# Designing a minibinder against an SseB N-terminal domain

How do you cover exposed hydrophobic side chains when charged ones lie all around them? That is the problem posed by this site on an SseB protein N-terminal domain-containing protein from Saccharopolyspora, where tryptophan, leucine and proline share a surface with several arginines. Every structure and every effect on binding described here is predicted by computation rather than measured.

The target sequence is: MPEEPELVVVAERARRSEAGSRAVFKALARSYLYARTSEDAPLLHVADLGERGRWASVFSTRERLAATIGECDAIGMPGMDFLEFVPTGVGLVLDPRDPHALPCRRTCSTRRPQPSA

The starting binder, 93 residues long, is: NKLKEKEEKNKKKFMELGQFEFPILLAIIRSGFFSDEELQDMFDKFVETMADFAKKNNIPLKDVKELADELAKEPEGKDLAKEFYKEMKKKLN

This is the structural model for those sequences.
């Protein structure tokens, strides 16, 4: 049986509360990621969910992106670069139409330390 | 013909908008990471976004129903898609 990709395995564990945000973002950084962009500039296309923040989809494969949102302008890049590209405060949803779909948000608040999750 | 082309373009954009935002919302709900109040706020905003688009671009209810049927195909999305359609009908009346 072929090995599962690291990102998918980590996402599945995170859904079961068996992996935390640090492990998820480490796996994202090690992966090649795809996202929808706007026509005018290399800006992430985001969903504005109001007071609860802005969210963008990120995809582990180009095929998953196309299956979820159809033909659109998209960009692929190493996850390390992608994570620097994401505007502060924008949450990510990995592979939203897959069983391992996972909302991810950087826990950038150092004023309220959390043990995990 | 140009009117028909505009209507088809608007419908395509409407479908694309819903198909982009709904899986995001559903993944957030399925995660269990958010309170009921947070989820309700996000759902209400989603409906507002779709309703504003539909009013501005004269999207008929048959296309709203078509979108809701597509959204219901998402894993665990059937109930949320039904609620979406219900709320859209209220807003577009």
């Amino acid at each position: 049986m072929p090995e599962e990709p690291e990102l998918v395995v980590v996402a599945e564990r995170a859904r079961r509360s068996e992996a935390g945000s640090r492990a998820v973002f480490k796996a994202l950084a090690r992966s090649y990621l795809y996202a929808r962009t706007s026509e005018d500039a290399p800006l992430l296309h985001v969903a504005d969910l109001g007071e609860r923040g802005r969210w963008a989809s990120v995809f582990s494969t180009r095929e998953r992106l196309a299956a979820t949102i159809g033909e659109c302008d998209a960009i692929g890049m190493p996850g390390m670069d992608f994570l620097e590209f994401v505007p502060t405060g924008v949450g990510l949803v990995l592979d939203p139409r897959d069983p391992h779909a996972l909302p991810c948000r950087r826990t950038c608040s150092t004023r309220r330390p959390q043990p995990s999750a | 013909n140009k009117l028909k082309e505009k209507e088809e373009k608007n419908k395509k954009k409407f479908m694309e908008l819903g198909q982009f935002e709904f899986p995001i919302l559903l993944a957030i709900i399925r995660s269990g990471f958010f309170s009921d109040e947070e989820l309700q706020d996000m759902f209400d905003k989603f409906v507002e976004t779709m309703a504003d688009f539909a009013k501005k671009n004269n999207i008929p209810l048959k296309d709203v129903k078509e979108l809701a049927d597509e959204l219901a195909k998402e894993p665990e999305g059937k109930d949320l898609a039904k609620e979406f359609y219900k709320e859209m009908k209220k807003k577009l009346n």

The binder's first helix lies across target Ala47, Trp55, Pro96 and Pro103. The following loop meets target Leu102 and Pro103, and the second helix runs past Leu49 and Arg52. Each step modifies the best design so far and is compared with it.

## The arginine rim and the Pro103 patch

Step 1 combines R30K, E37R and E74L. Binder Arg30 sits near the like-charged target Arg15, Glu37 has no steady partner, and Glu74 forms a salt bridge with target Arg97. The set is predicted to be harmless, but brings no gain and is not kept. Lys30 preserves the charge, Arg37 finds no partner, and Leu74 still touches Arg97, suggesting that the salt bridge is dispensable.

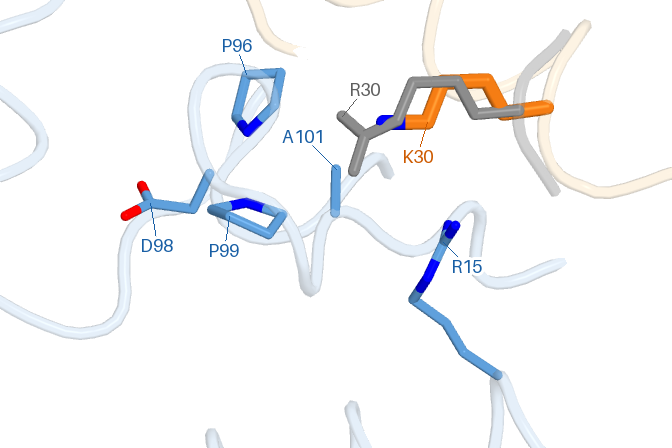
R30K near target Arg15 and Pro96, with the old side chain gray, the new one orange and target residues blue. Here and below, any dashes link polar atoms that lie close in one sampled model; only those that persist from model to model count as bonds in the text.

Step 2 pairs S31E with E37W. Binder Ser31 rests against target Pro103, while Glu37 makes no lasting contact. The prediction is that this is very harmful. Glu31 gains a salt bridge to target Arg15 and Trp37 stays unengaged, but binder Phe33 loses Leu102 and Asp41 loses Arg52. A larger, charged residue may fit poorly beside Pro103, though the tryptophan could also contribute.

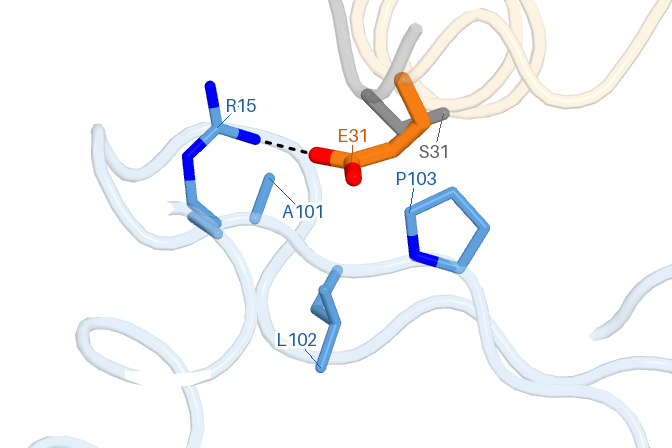
S31E beside target Arg15, Leu102 and Pro103.

Step 3 brings A27K, R30E and F33Q. Binder Ala27 touches target Pro96, Arg30 is near Arg15, and Phe33 covers Leu102 and Pro103. Together they are predicted to be severely harmful, and the binder cannot be placed reliably. Putting polar groups at two nonpolar contacts may outweigh any benefit from reversing the charge near Arg15.

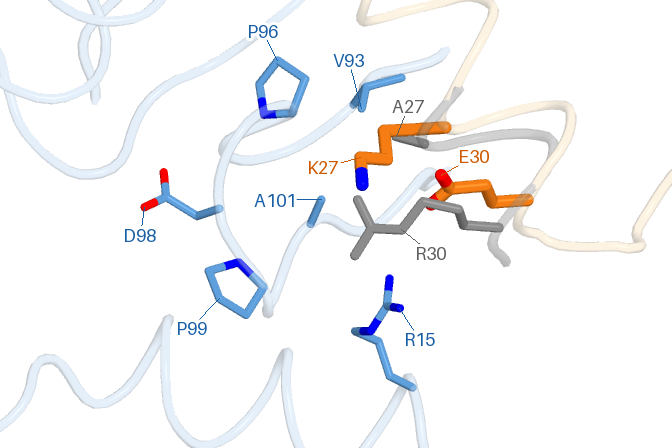
A27K and R30E near target Arg15, Val93 and Pro96.

## The second helix and the central face

Step 4 is K45Q, at a binder lysine lying along target Asp48, Leu49 and Gly50. It is predicted to be harmless, and the starting design stays. Gln45 keeps Leu49 and Gly50 but leaves Asp48, so the positive charge seems to add little.

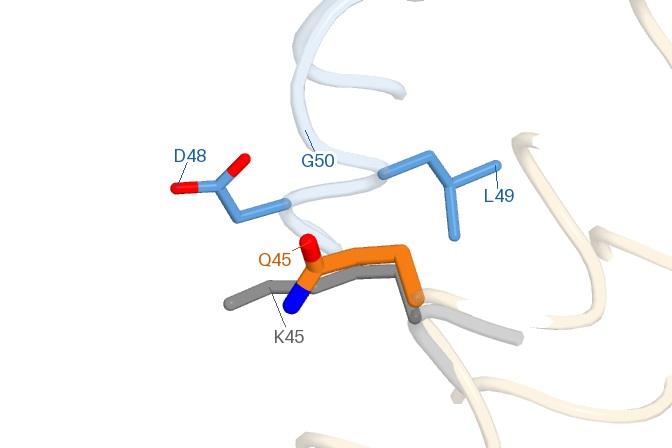
K45Q beside target Asp48, Leu49 and Gly50.

Step 5 joins P23V and S31T, where the binder touches target Thr68 and Pro96 through the proline and Pro103 through the serine. This pair is predicted to be very harmful. Val23 keeps Pro96 and trades Thr68 for Arg97, while Thr31 remains on Pro103. These modest shifts do not explain so large a drop.

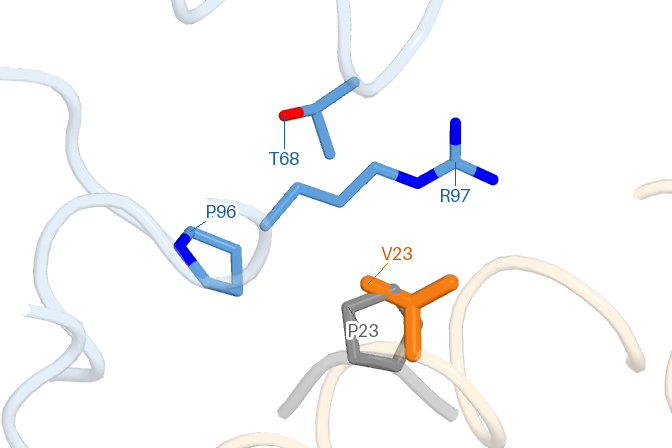
P23V with target Thr68, Pro96 and Arg97.

Step 6 makes I28L in the first helix, where isoleucine contacts target Trp55, Val93 and Pro103. The replacement is predicted to be harmless and is not adopted. Leu28 gives up Val93 but holds Trp55 and Pro103, so the patch apparently accepts another hydrophobic shape.

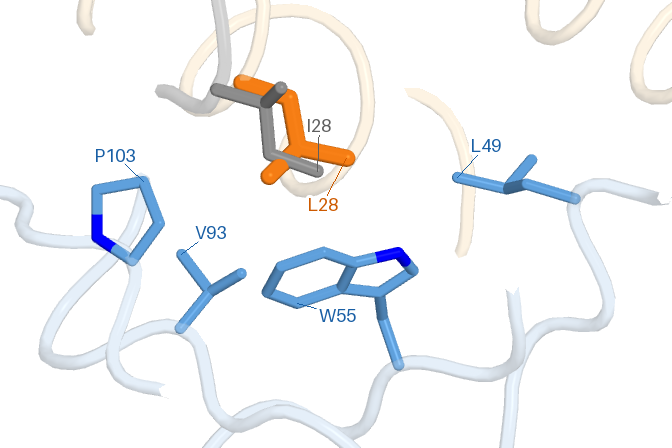
I28L among target Trp55, Val93 and Pro103.

Step 7, E38R, reverses the charge of a second-helix residue lying against target Arg52. It too is predicted to be harmless, without displacing the starting design. Arg38 only grazes Arg52, and binder Asp41 and Met42 lose it as well. This edge probably contributes little.

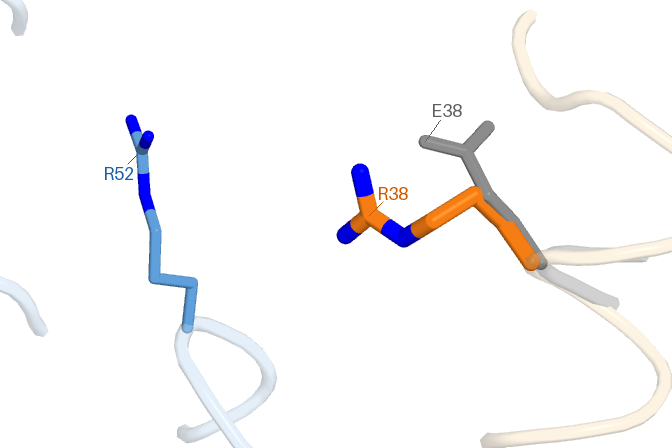
E38R next to target Arg52.

Step 8 couples P23I with K45A. Binder Pro23 sits on target Thr68 and Pro96, and Lys45 along Asp48, Leu49 and Gly50. The pair is predicted to be helpful and becomes the best design so far. Ile23 keeps the proline's partners and adds Arg97, Ala45 touches only Leu49, and binder Ile24 shifts from Trp55 toward Pro96. Isoleucine may fill the space better, and both new residues suit a helix, but neither can be credited alone.

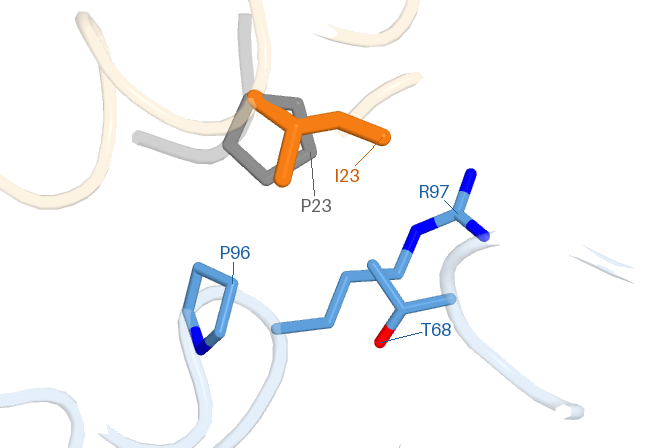
P23I against target Thr68, Pro96 and Arg97.

## The binder's loops and the target's prolines

Step 9 is F34N, replacing a loop phenylalanine that contacts target Trp55 and Pro103. By itself, it is predicted to be very harmful. Asn34 makes no steady contact, probably because a short, polar amide cannot cover this hydrophobic surface as an aromatic ring does.

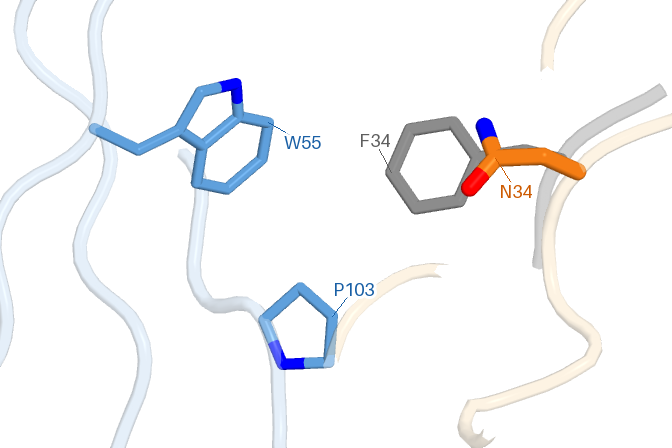
F34N by target Trp55 and Pro103.

Step 10, E74D, shortens the binder side chain that pairs with target Arg97. The change is predicted to be harmless and is left out for now. Asp74 has no steady partner, another sign that this salt bridge is optional.

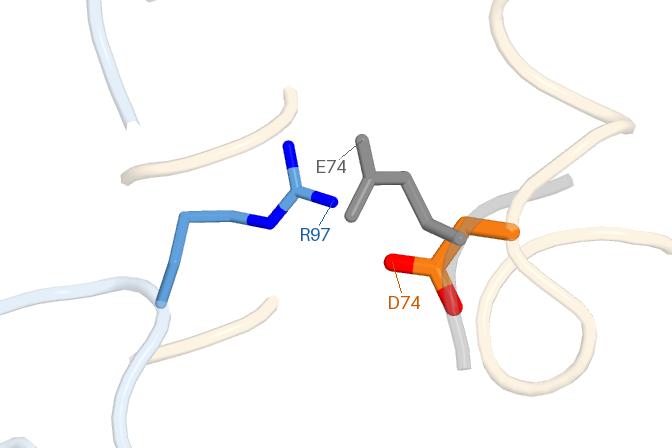
E74D near target Arg97.

Step 11 tries F33M at the loop residue covering target Leu102 and Pro103. The prediction is again harmless, and phenylalanine stays. Met33 retains only Pro103, which binder Ile28 now touches too. A flexible hydrophobic side chain seems sufficient here.

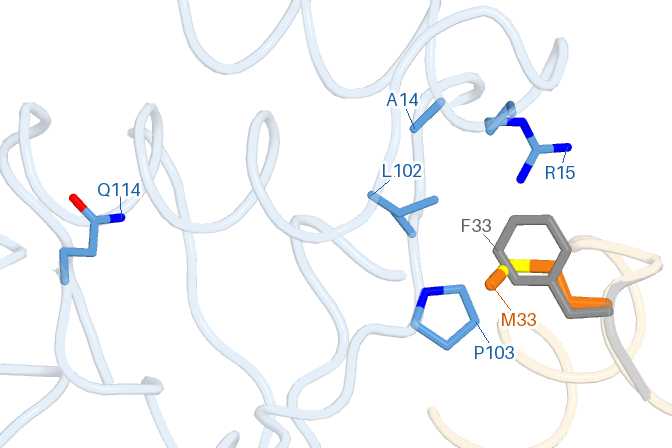
F33M beside target Leu102 and Pro103.

Step 12 combines S31Y and E74Q, altering the binder's contact with target Pro103 and its salt bridge to Arg97. This is predicted to be strongly harmful. Tyr31 spreads over Arg15, Leu102 and Pro103, and Gln74 hydrogen-bonds to Arg97. Meanwhile binder Phe33 loses Leu102, and Arg30 loses a backbone hydrogen bond to Arg15. Since position 74 has tolerated other changes, crowding by the tyrosine is the likelier cause.

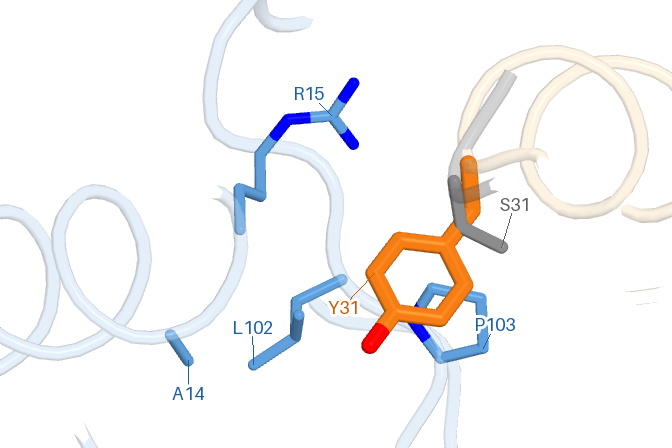
S31Y among target Arg15, Leu102 and Pro103.

Step 13, A27I, enlarges the binder alanine resting on target Pro96. It is predicted to be very harmful. Ile27 reaches Val93 and Ala101 as well as Pro96, yet binder Ile23 loses Thr68, Ile24 swaps Pro96 for Trp55, and Arg30 loses its hydrogen bond to Arg15. The extra bulk probably pushes the helix out of its close fit.

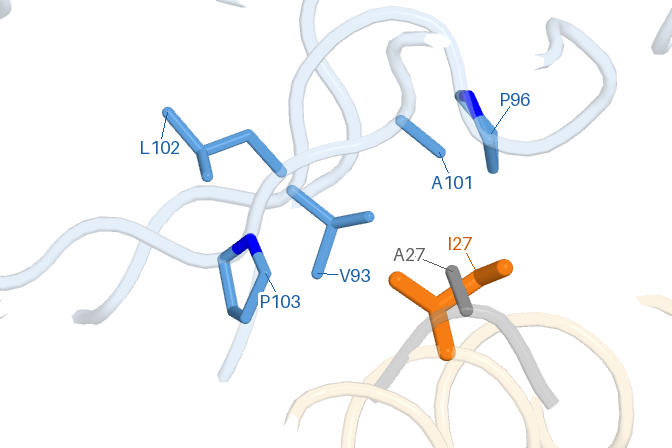
A27I with target Val93, Pro96 and Ala101.

## The first helix along the target's strands

Step 14 is E21Y, at a binder glutamate that touches target Ala47. This replacement is predicted to be helpful and is carried forward. Tyr21 extends along Ala47, Asp48 and Leu49 and hydrogen-bonds to the Asp48 backbone, although binder Ile24 loses some packing. Tyrosine likely suits this strand because it offers both a broad ring and a hydrogen-bonding group.

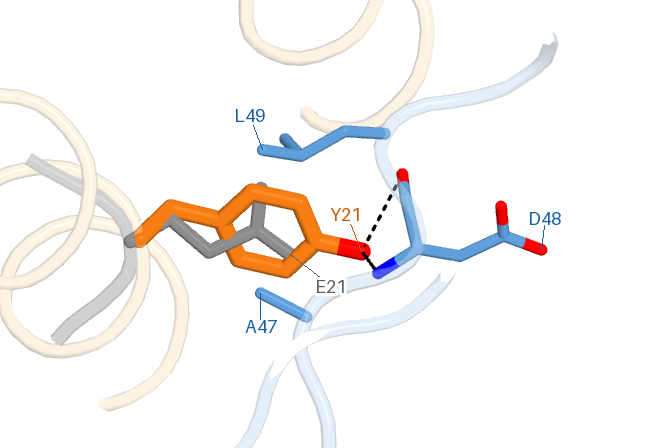
E21Y along target Ala47, Asp48 and Leu49.

Step 15 introduces I23Y, I24Y and F33Y. Binder Ile23 contacts target Thr68, Pro96 and Arg97, Ile24 contacts Trp55, and Phe33 covers Leu102 and Pro103. The combination is predicted to be severely harmful, and no dependable binding arrangement emerges. Neighboring tyrosines may overfill the center, though the individual effects cannot be separated.

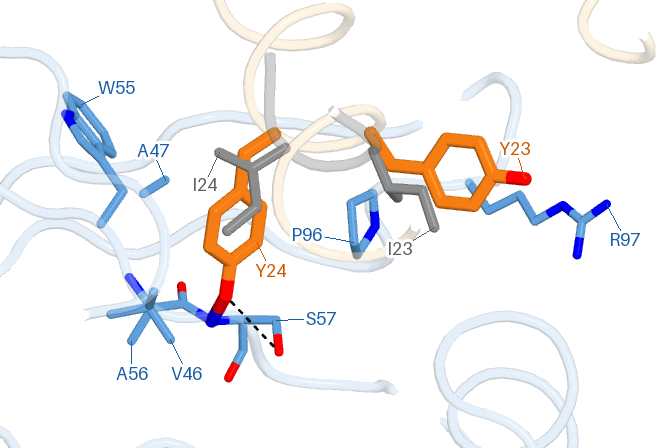
I24Y and I23Y near target Trp55, Pro96 and Arg97.

Step 16 makes I24R and A27S, at the binder's contacts with target Trp55 and Pro96. These are also predicted to be very harmful, leaving the binder's position uncertain. Burying a charge and a hydroxyl against nonpolar surface would plausibly cost more in lost hydration than it returns.

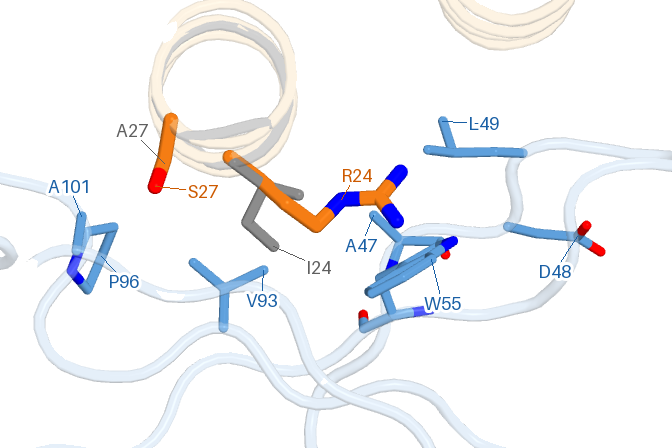
I24R and A27S, overlaid on the earlier design's pose, near target Trp55, Val93 and Pro96.

Step 17 brings together F20T, I28M and E74D. Binder Phe20 lies on target His45, Val46 and Ala47, Ile28 now contacts just Trp55, and Glu74 pairs with Arg97. The set is predicted to be helpful, and all three are kept. Thr20 hydrogen-bonds to His45, Met28 spans Trp55 and Pro103, and Asp74 forms the Arg97 salt bridge this time. Binder Lys13 also pairs with target Asp40, and Gln19 hydrogen-bonds to Arg36 and the Ile69 backbone, while Phe34 leaves Trp55. The helix may be settling into a better position. E74D alone made no difference earlier, which points toward the other replacements without distinguishing them.

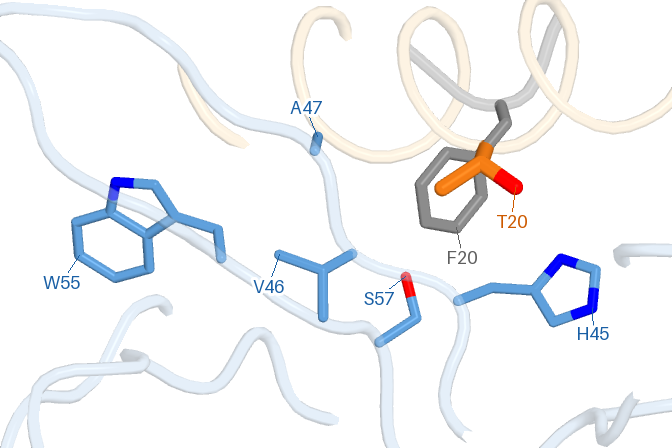
F20T beside target His45, Val46 and Ala47.

## Around Trp55 and Pro103

Step 18 pairs M28Q with R30M. Binder Met28 bridges target Trp55 and Pro103, while Arg30 makes hydrogen bonds involving the backbone with Arg15 and Pro96, despite the like-charged Arg97 nearby. The pair is predicted to be very harmful, and the complex cannot be modelled with confidence. Placing an amide in the hydrophobic patch or removing the arginine's polar group could each be responsible.

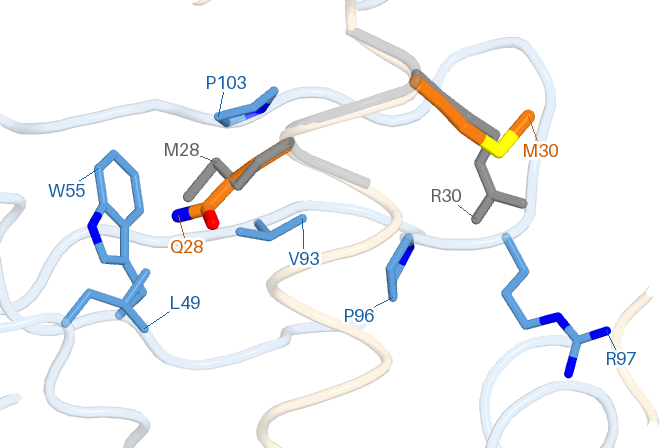
R30M and M28Q, overlaid on the earlier design's pose, near target Trp55, Pro96 and Pro103.

Step 19 returns to F33M, with the binder's phenylalanine still on target Leu102 and Pro103. Once more it is predicted to be harmless and is not kept. Met33 holds only Pro103, suggesting that the Leu102 contact is expendable.

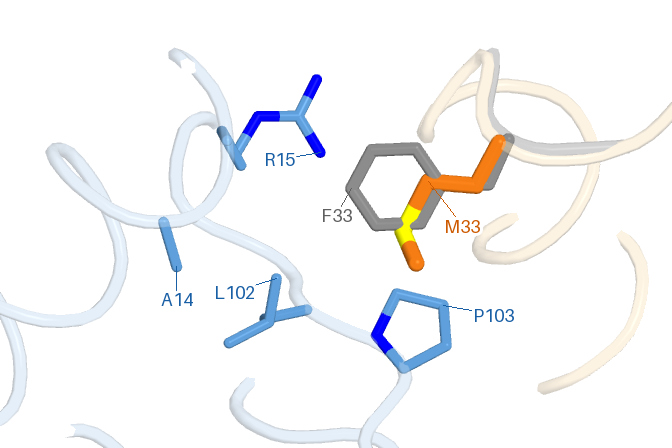
F33M with target Arg15, Leu102 and Pro103.

## The whole interface

The overall best is the design from step 17, carrying F20T, E21Y, P23I, I28M, K45A and E74D. It is predicted to be far better than the start, and its interface is modelled with confidence.

Its sequence is: NKLKEKEEKNKKKFMELGQTYFIILLAMIRSGFFSDEELQDMFDAFVETMADFAKKNNIPLKDVKELADELAKDPEGKDLAKEFYKEMKKKLN

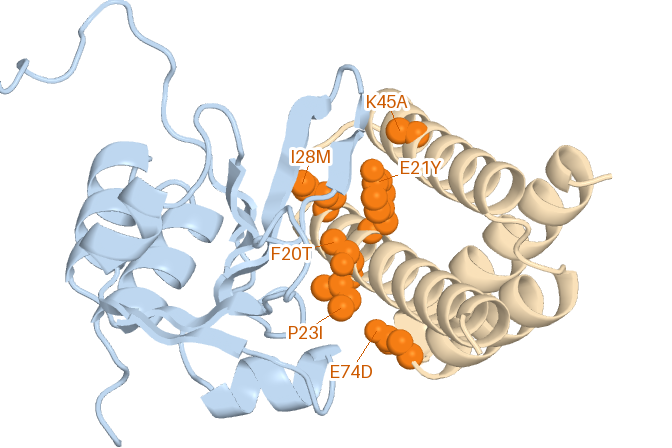
The final complex, with the target pale blue, the binder pale orange and side chains that differ from the start as orange spheres.

The predictions favor a close hydrophobic fit over target Trp55, Val93, Pro96 and Pro103. On the binder, that means isoleucine at 23 and 24, an aliphatic residue such as methionine at 28, phenylalanine at 34, and phenylalanine or methionine at 33. They also favor keeping Ala27 and Ser31 small, although position 31 was only changed alongside others.

Around that core, the predictions favor Tyr21 along the target's Ala47 to Leu49 strand and, less certainly, Thr20 at His45. Arginine or lysine appears acceptable at binder position 30, while the charges at 38, 45 and 74 seem negotiable. The things to avoid are polar or charged groups on the hydrophobic patch and added bulk where the first helix already sits close, even when that bulk makes new contacts.